# Substitutions in a minibinder against a bacterial YdhG-like protein

The binder covered a surface of a bacterial YdhG-like domain-containing protein made up of several strands, the loops around them and the edge of a helix. Small polar side chains lay alongside aromatic ones there, and the loops supplied several lysines. All structures and changes in binding described here came from computation, and none was measured in an experiment.

Target sequence: MAKTDFKSVDEYQDTFQGEKKERLQAIRQTIREAAPDAEEVISYQIPAYKHFGFLIYYSAAKNHISLSYPYSAALLAEFKTELSKYKMSKSALQLPDKEPLPLDLIKRIVQYRMKENELAAASKPSKK

Starting binder sequence: SLERIIRIVRRAFEIARRFIERLLRIVREEDADDDIHDAVLDLMVLNQERPELFEEFVRRHNQ

Modelled complex:
């Protein structure tokens, strides 16, 4: 039986093979390099990253990898031209398996998300 | 009481979380269409966003 109760991103990625696995590894490395202070976790049984709250998720679908978050309007405006190349659901940026990975775009989105979370945390009252 | 309501709301989010995790497993095991897979991801994002907003409300109320 295929494993479906993951405790780590390593376990999640080990259930894939070939080019899909290589693409998941490249995305993982890109996120970890862009967000070295983020915690890598499994959430909803898919890879996720935390930095003052949840940062971003990714997961493999049949013919693409989704990079998911409830992206802000400001983020979507910042990357509008580059995002126009990809299909998006309400929250999932679809990275088709048959297209080269936009690793630089992923890096810049993650860096933007890091700053969004840091700014939001800085504006919250401290616990007394 | 407000504390009981808070606990009930947190429990509801936990139940929804487990259901969405099950949906993500099913769509992967069934090799579901990409649009169906991403619709489940949209549910996941909603169930992440709502608890975060709720916990922010709780923190402000306790100040």
């Amino acid at each position: 039986m295929a494993k479906t109760d993951f405790k780590s991103v390593d376990e999640y990625q080990d259930t894939f093979q070939g080019e899909k696995k290589e693409r998941l590894q490249a995305i993982r490395q890109t996120i970890r390099e862009a967000a070295p202070d983020a915690e890598e976790v499994i959430s909803y049984q898919i890879p996720a990253y935390k930095h003052f709250g949840f940062l971003i998720y990714y997961s493999a679908a049949k013919n693409h990898i989704s990079l998911s978050y409830p992206y802000s309007a400001a983020l979507l405006a910042e990357f509008k031209t580059e995002l126009s190349k990809y299909k998006m659901s309400k929250s999932a940026l679809q990275l088709p398996d048959k297209e080269p990975l936009p690793l630089d775009l992923i890096k810049r989105i993650v860096q933007y998300r890091m700053k969004e979370n840091e700014l939001a945390a800085a504006s919250k009252p401290s616990k007394k | 009481s407000l504390e009981r309501i808070i606990r009930i709301v947190r429990r509801a989010f936990e139940i929804a979380r487990r259901f969405i995790e099950r949906l993500l497993r099913i769509v992967r095991e069934e090799d579901a269409d990409d649009d169906i897979h991403d619709a489940v991801l949209d549910l996941m994002v909603l169930n992440q966003e709502r608890p975060e907003l709720f916990e922010e409300f709780v923190r402000r109320h306790n100040q």

The 63-residue binder had two helices joined by a loop. In helix 1, R17, I20 and E21 lay against target Y44, while R28 reached target T15 and F16. In helix 2, D34, D38 and D42 hydrogen-bonded to the target's strands and loops, and M44, V45 and Q48 met a largely hydrophobic patch. Each mutant was made from, and compared with, the best design so far, called the template.

1. R25Q left predicted binding essentially unchanged. In helix 1 of the binder, the arginine had rested against target T4. Glutamine kept that contact and added a hydrogen bond to the T4 backbone, while binder Q48 came to lie against target Y44. The positive charge therefore seemed dispensable, but the new contacts brought no clear benefit, and the starting design remained the template.

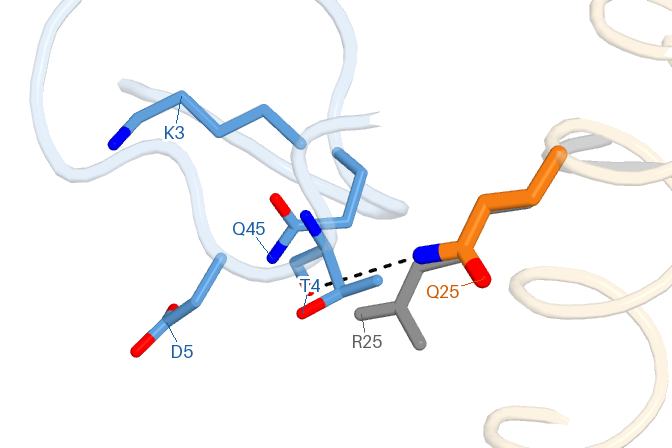
R25Q beside target K3, T4, D5 and Q45, with the old side chain in gray, the new one in orange and target residues in blue. These views use one predicted model apiece and draw its polar contacts as dashes; the discussion ignores those that don't recur across predictions.

2. The combination of R17K, R25Q and E49Q was predicted to strengthen binding. Lysine at position 17 stayed against target Y44 but gave up the arginine's hydrogen bond to S43, and Q25 only grazed target T4. In helix 2, Q49 lay against target P70 as the glutamate had, and a neutral amide may be easier to accommodate beside that nonpolar ring. Binder H37 and L41 also gained packing against target S59, as did binder Q48 against target Y44. R25Q alone had made no difference, but the contributions could not otherwise be separated. This mutant became the template.

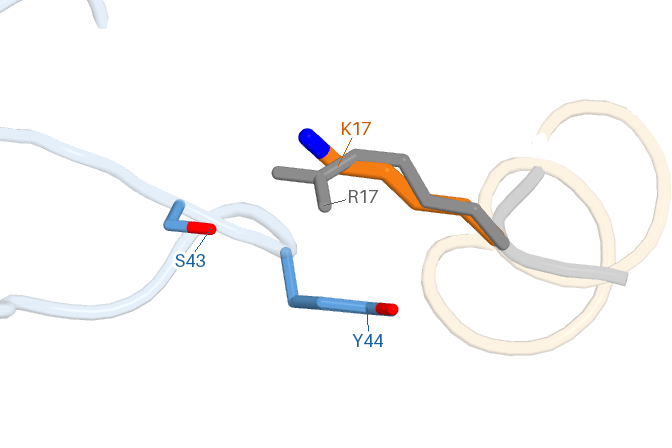
R17K with target S43 and Y44.

3. With I20V, the design ranked about level with the template. Valine, one carbon smaller than isoleucine, still reached target Y44 from helix 1, so either branched side chain appeared to serve. Binder H37 and L41 lost their contacts with target S59 at no evident cost, which argued against those contacts alone explaining the previous gain. I20 was retained.

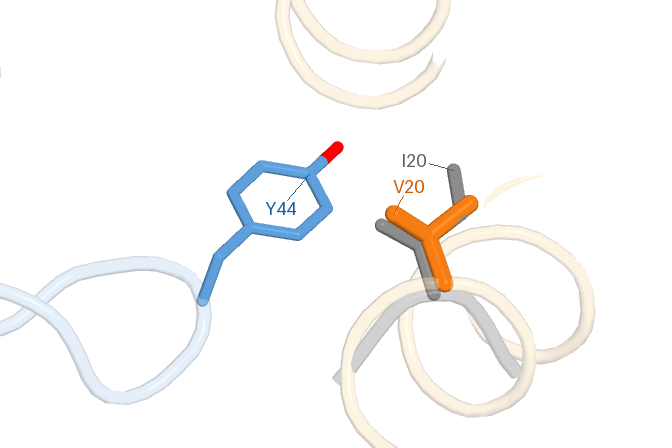
I20V with target Y44.

4. A mutant carrying R28K, D31G and F54V ranked worse. Lysine at position 28 kept a hydrogen bond to target T15 and contact with F16, but lacked the arginine's bond to the T15 backbone. Glycine in the binder's loop removed the salt bridge from D31 to target K62 and may have made the loop more flexible. Binder position 54 had no lasting target contact with either residue, although a smaller side chain could affect the binder's own packing. Any of the three might have contributed, and none was kept.

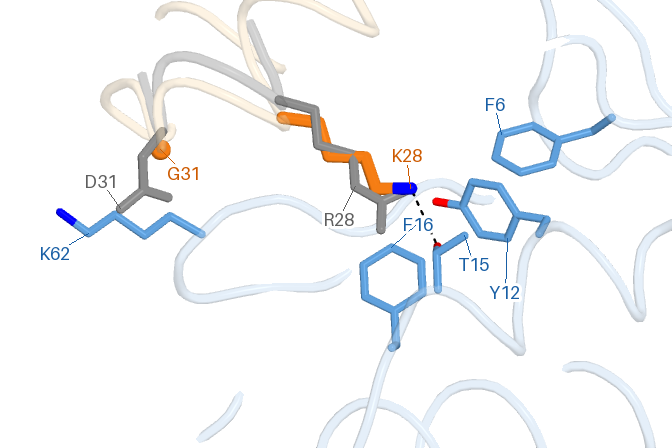
R28K and D31G with target F6, Y12, T15, F16 and K62.

5. Together, K17R, Q25E and D31G were predicted to weaken binding. The restored arginine regained its hydrogen bond to target S43, and E25 formed one to target T4. Against this, G31 could not pair with target K62, and binder R28 lost its bond to the target T15 backbone. The losses resembled those of mutant 4, suggesting that contacts around the binder's loop mattered more than the bonds gained along helix 1. The template stayed as it was.

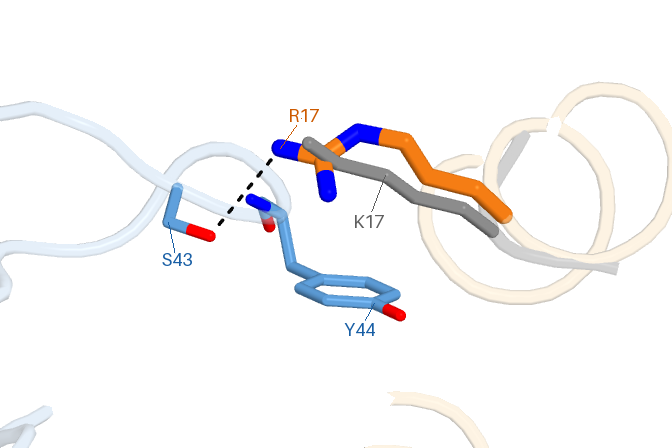
K17R with target S43 and Y44.

6. The mutant with K17L, E21M and H37M ranked worse than the template. L17 still lay against target Y44, and M21 against Y44 and Q45. In helix 2, M37 touched target A61 but lost the histidine's packing and hydrogen bond with S59. Binder I20 also left target Y44, and binder R28 exchanged its bonds to target T15 for one to the Q45 backbone. The hydrophobic replacements seemed to preserve some packing while disturbing the polar contacts nearby, and the set was discarded.

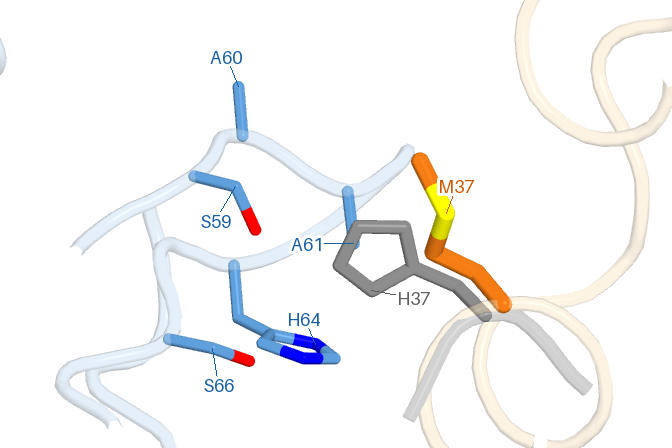
H37M with target S59, A60, A61, H64 and S66.

7. Combining I20V, R28I and H37M was predicted to weaken binding. The binder shifted on the target, although V20 stayed on target Y44. Isoleucine, whose side chain cannot form hydrogen bonds, lay against target A61 instead of T15 and F16, and M37 left target S59 and A61 to brush A92. Binder D34 lost its bonds to the backbone of target K62 and N63, and new contacts with target I46 and S89 apparently did not compensate. Since I20V alone had been tolerated, the loss of R28, H37 or both was the likelier cause. Nothing was carried forward.

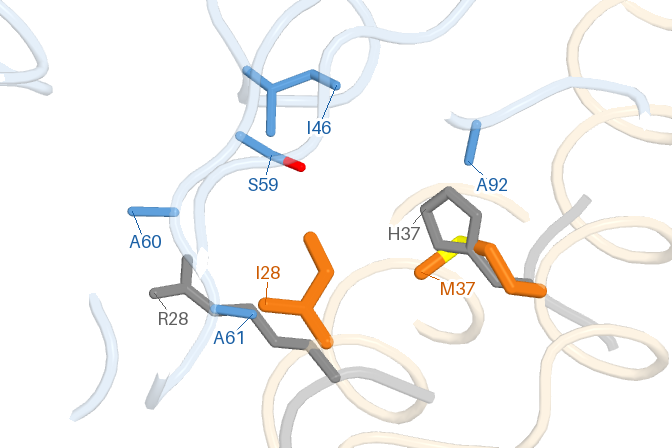
R28I and H37M with target I46, S59, A60, A61 and A92, with the old binder superimposed on the new pose.

8. The single substitution A32L ranked better. This position in the binder's loop made only glancing contact with target K62, whether as alanine or as leucine. Nearby, binder H37 gained packing against target A60. The larger side chain may have helped settle the loop and the start of helix 2, but its own contacts did not explain the gain. L32 became part of the template.

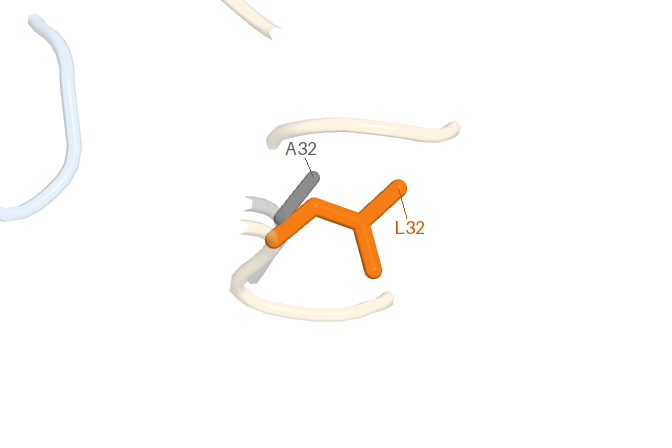
A32L, with no target residue near enough to be shown.

9. D34N was predicted to weaken binding. Near the start of helix 2, the aspartate had hydrogen-bonded to the backbone of target K62 and N63 and to the side chains of N63 and H64. Asparagine preserved these except for the bond to H64, and farther away binder Q48 lost its bond to target Y44. Because the two residues are almost the same size, the result suggested that this site preferred a charged carboxylate, which accepts hydrogen bonds on both oxygens. The template kept D34.

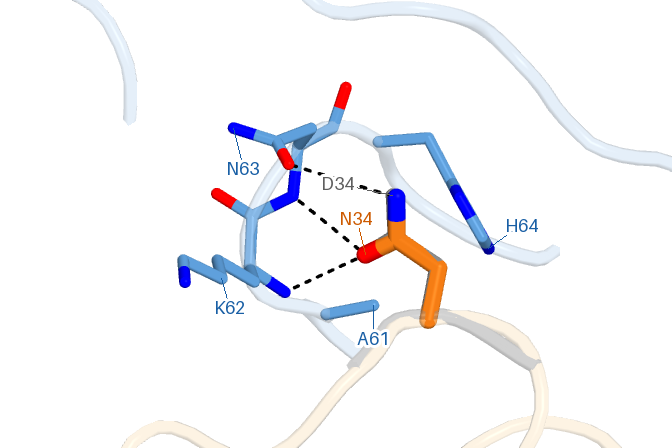
D34N with target A61, K62, N63 and H64.

10. Introducing R28K, D31G and Q63N gave a mutant that ranked worse. K28 picked up contact with target M1 but again failed to bond to the T15 backbone, and G31 again gave up the salt bridge to target K62. Binder H37 also lost its packing against target A60. Position 63, at the binder's C terminus, had no consistent target contact before or after. The shared outcome with mutant 4 cast suspicion on R28K and D31G without distinguishing them, and the template was unchanged.

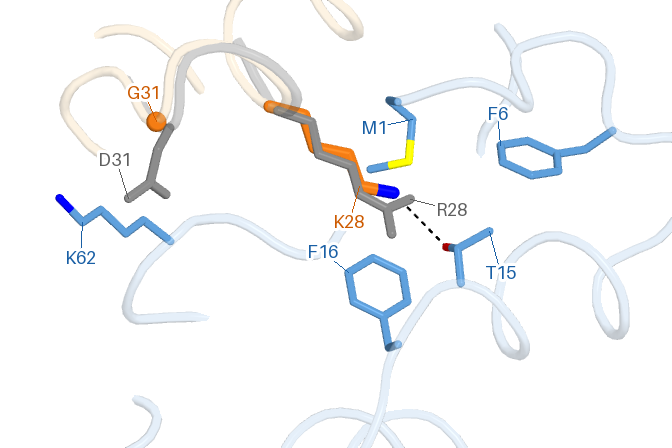
R28K and D31G with target M1, F6, T15, F16 and K62.

11. R60V made no appreciable difference to the ranking. Neither side chain engaged the target steadily from this position late in helix 2. Even a considerable change in charge and shape thus appeared to matter little here, and the substitution was not adopted.

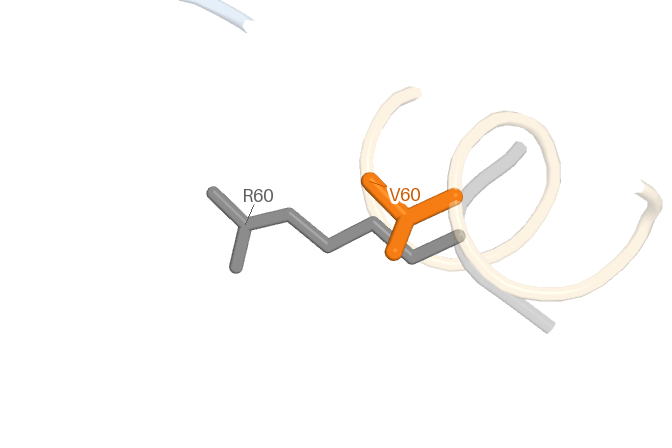
R60V, with the old binder superimposed on the new pose and no target residue near enough to be shown.

12. R28Y, H37W and M44F in combination were predicted to weaken binding greatly. In the template, R28 had met target T15 and F16, H37 had fitted against target S59, A60 and A61, and M44 had nestled among target Y44, I46 and Y57. The mutant could not be placed reliably on the target, so its contacts could not be interpreted. Bulky, rigid rings may have been too much for these sites, but no single substitution could be blamed. All three were dropped.

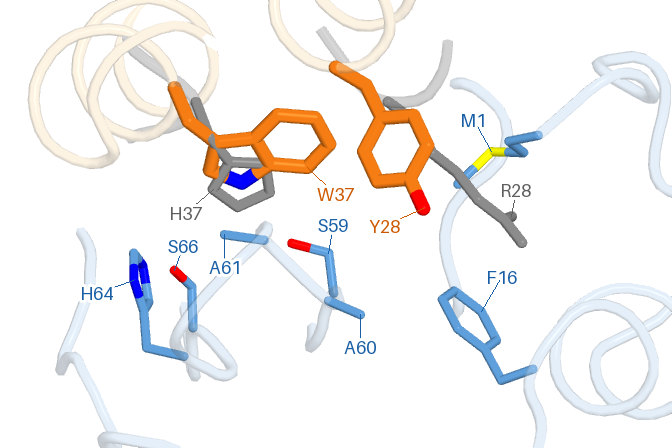
H37W and R28Y with target M1, F16, S59, A60, A61, H64 and S66.

13. The E56D mutant ranked about the same as the template. Neither the glutamate nor the shorter aspartate held a persistent target contact from this part of helix 2. Binder Q48 lost its hydrogen bond to target Y44, as it had with D34N, but without a penalty, which suggested that the cost of D34N had arisen locally. E56 was retained.

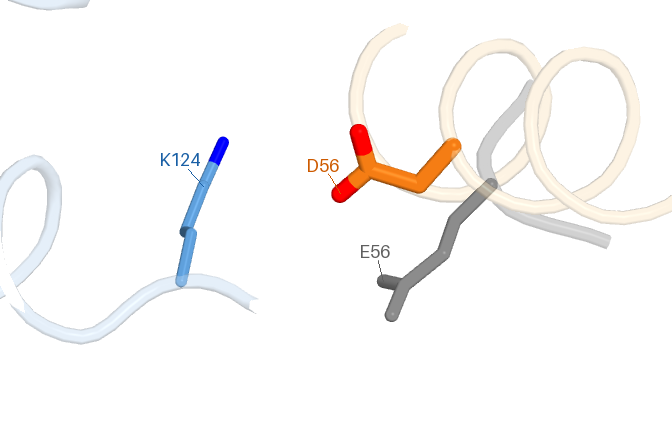
E56D with target K124.

14. A39S was predicted to leave binding much as it was. Although next in sequence to binder D38, this helix 2 position made no regular contact with the target, and the added hydroxyl found no lasting partner there. Neighboring residues in a helix point in different directions, so they can have very different roles. The alanine stayed.

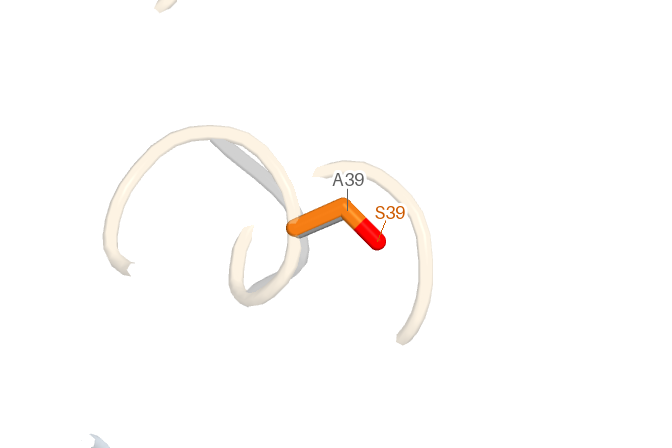
A39S, with no target residue near enough to be shown.

15. With E21N, the design ranked far worse. The glutamate in helix 1 had spanned target Y44 and Q45, whereas the shorter, neutral asparagine reached only Y44. Binder R28 lost its bond to the target T15 backbone, and new contacts from binder D34 to target K62 and from binder H37 to the target A60 backbone did not make up the difference. Both reach and charge may have mattered, since methionine had kept the Q45 contact in mutant 6 and that design also fell behind, albeit with other substitutions. E21 was kept.

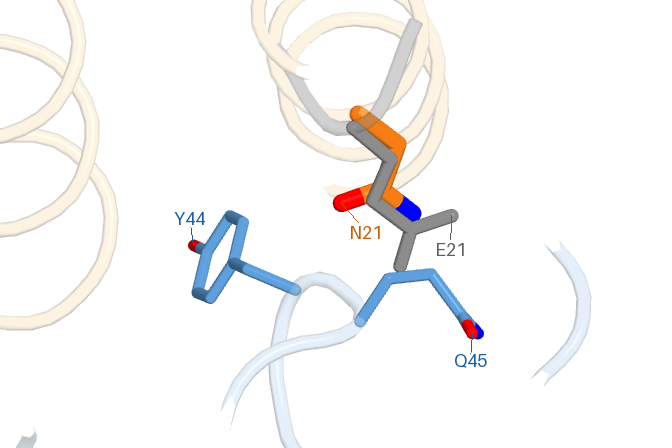
E21N with target Y44 and Q45.

16. P51T was predicted to strengthen binding greatly. Neither residue made sustained contact with the target, but farther along helix 2, binder E56 formed a new salt bridge with target K124. Proline restricts the backbone and lacks the amide hydrogen used in helical hydrogen bonding, so replacing it may have let the helix adjust and bring E56 within reach. The benefit appeared to be indirect, and this mutant became the template.

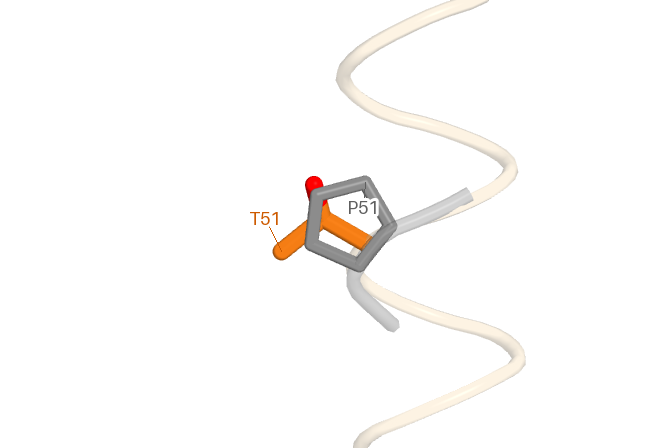
P51T, with no target residue near enough to be shown.

17. V45Y ranked worse than the new template. The valine in helix 2 had sat against target P70 and S91. Tyrosine kept those contacts and extended to target K90, but the salt bridge between binder E56 and target K124 disappeared. The larger ring may have nudged the helix enough to separate that pair, and the substitution was not retained.

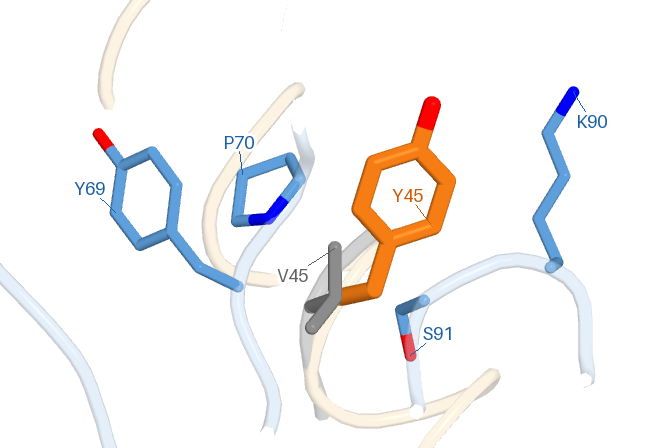
V45Y with target Y69, P70, K90 and S91.

The best design overall was mutant 16, which carried R17K, R25Q, A32L, E49Q and P51T. It ranked far better than the starting binder, and its interface was predicted with confidence.

Final binder sequence: SLERIIRIVRRAFEIAKRFIERLLQIVREEDLDDDIHDAVLDLMVLNQQRTELFEEFVRRHNQ

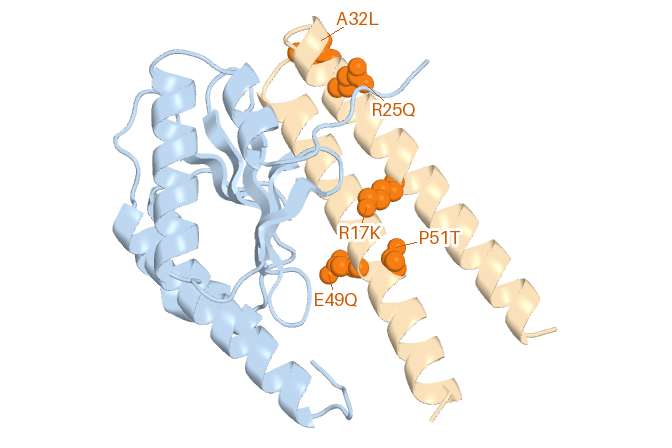
The final complex, with the target in pale blue, the binder in pale orange and the side chains that differ from the start as orange spheres.

The predictions favored a binder that presented acidic side chains to the target's polar strands and loops. D34 bonded to target K62, N63 and H64, D35 paired with K87, D38 bonded to H64, S66 and Q94, and D42 held the loop from S89 to S91. Of these, only D34 was varied, and its carboxylate was preferred to an amide. Target Y44 was surrounded by binder K17, I20, E21, M44, N47 and Q48, with a long glutamate favored at position 21 and either isoleucine or valine accepted at 20. A compact valine suited position 45 beside target P70. Arginine at 28, aspartate at 31 and histidine at 37 also appeared worth keeping, although that evidence came only from combined substitutions.

Beyond the main contacts, the predictions favored leucine at binder position 32 and threonine in place of proline at 51, the latter accompanied by a salt bridge from E56 to target K124. They also favored K17, Q25 and Q49 as a set. They argued against shortening E21 to asparagine, neutralizing D34 or enlarging V45 to tyrosine, and against combinations that put glycine at 31, methionine at 37 or bulky aromatic residues at 28, 37 and 44.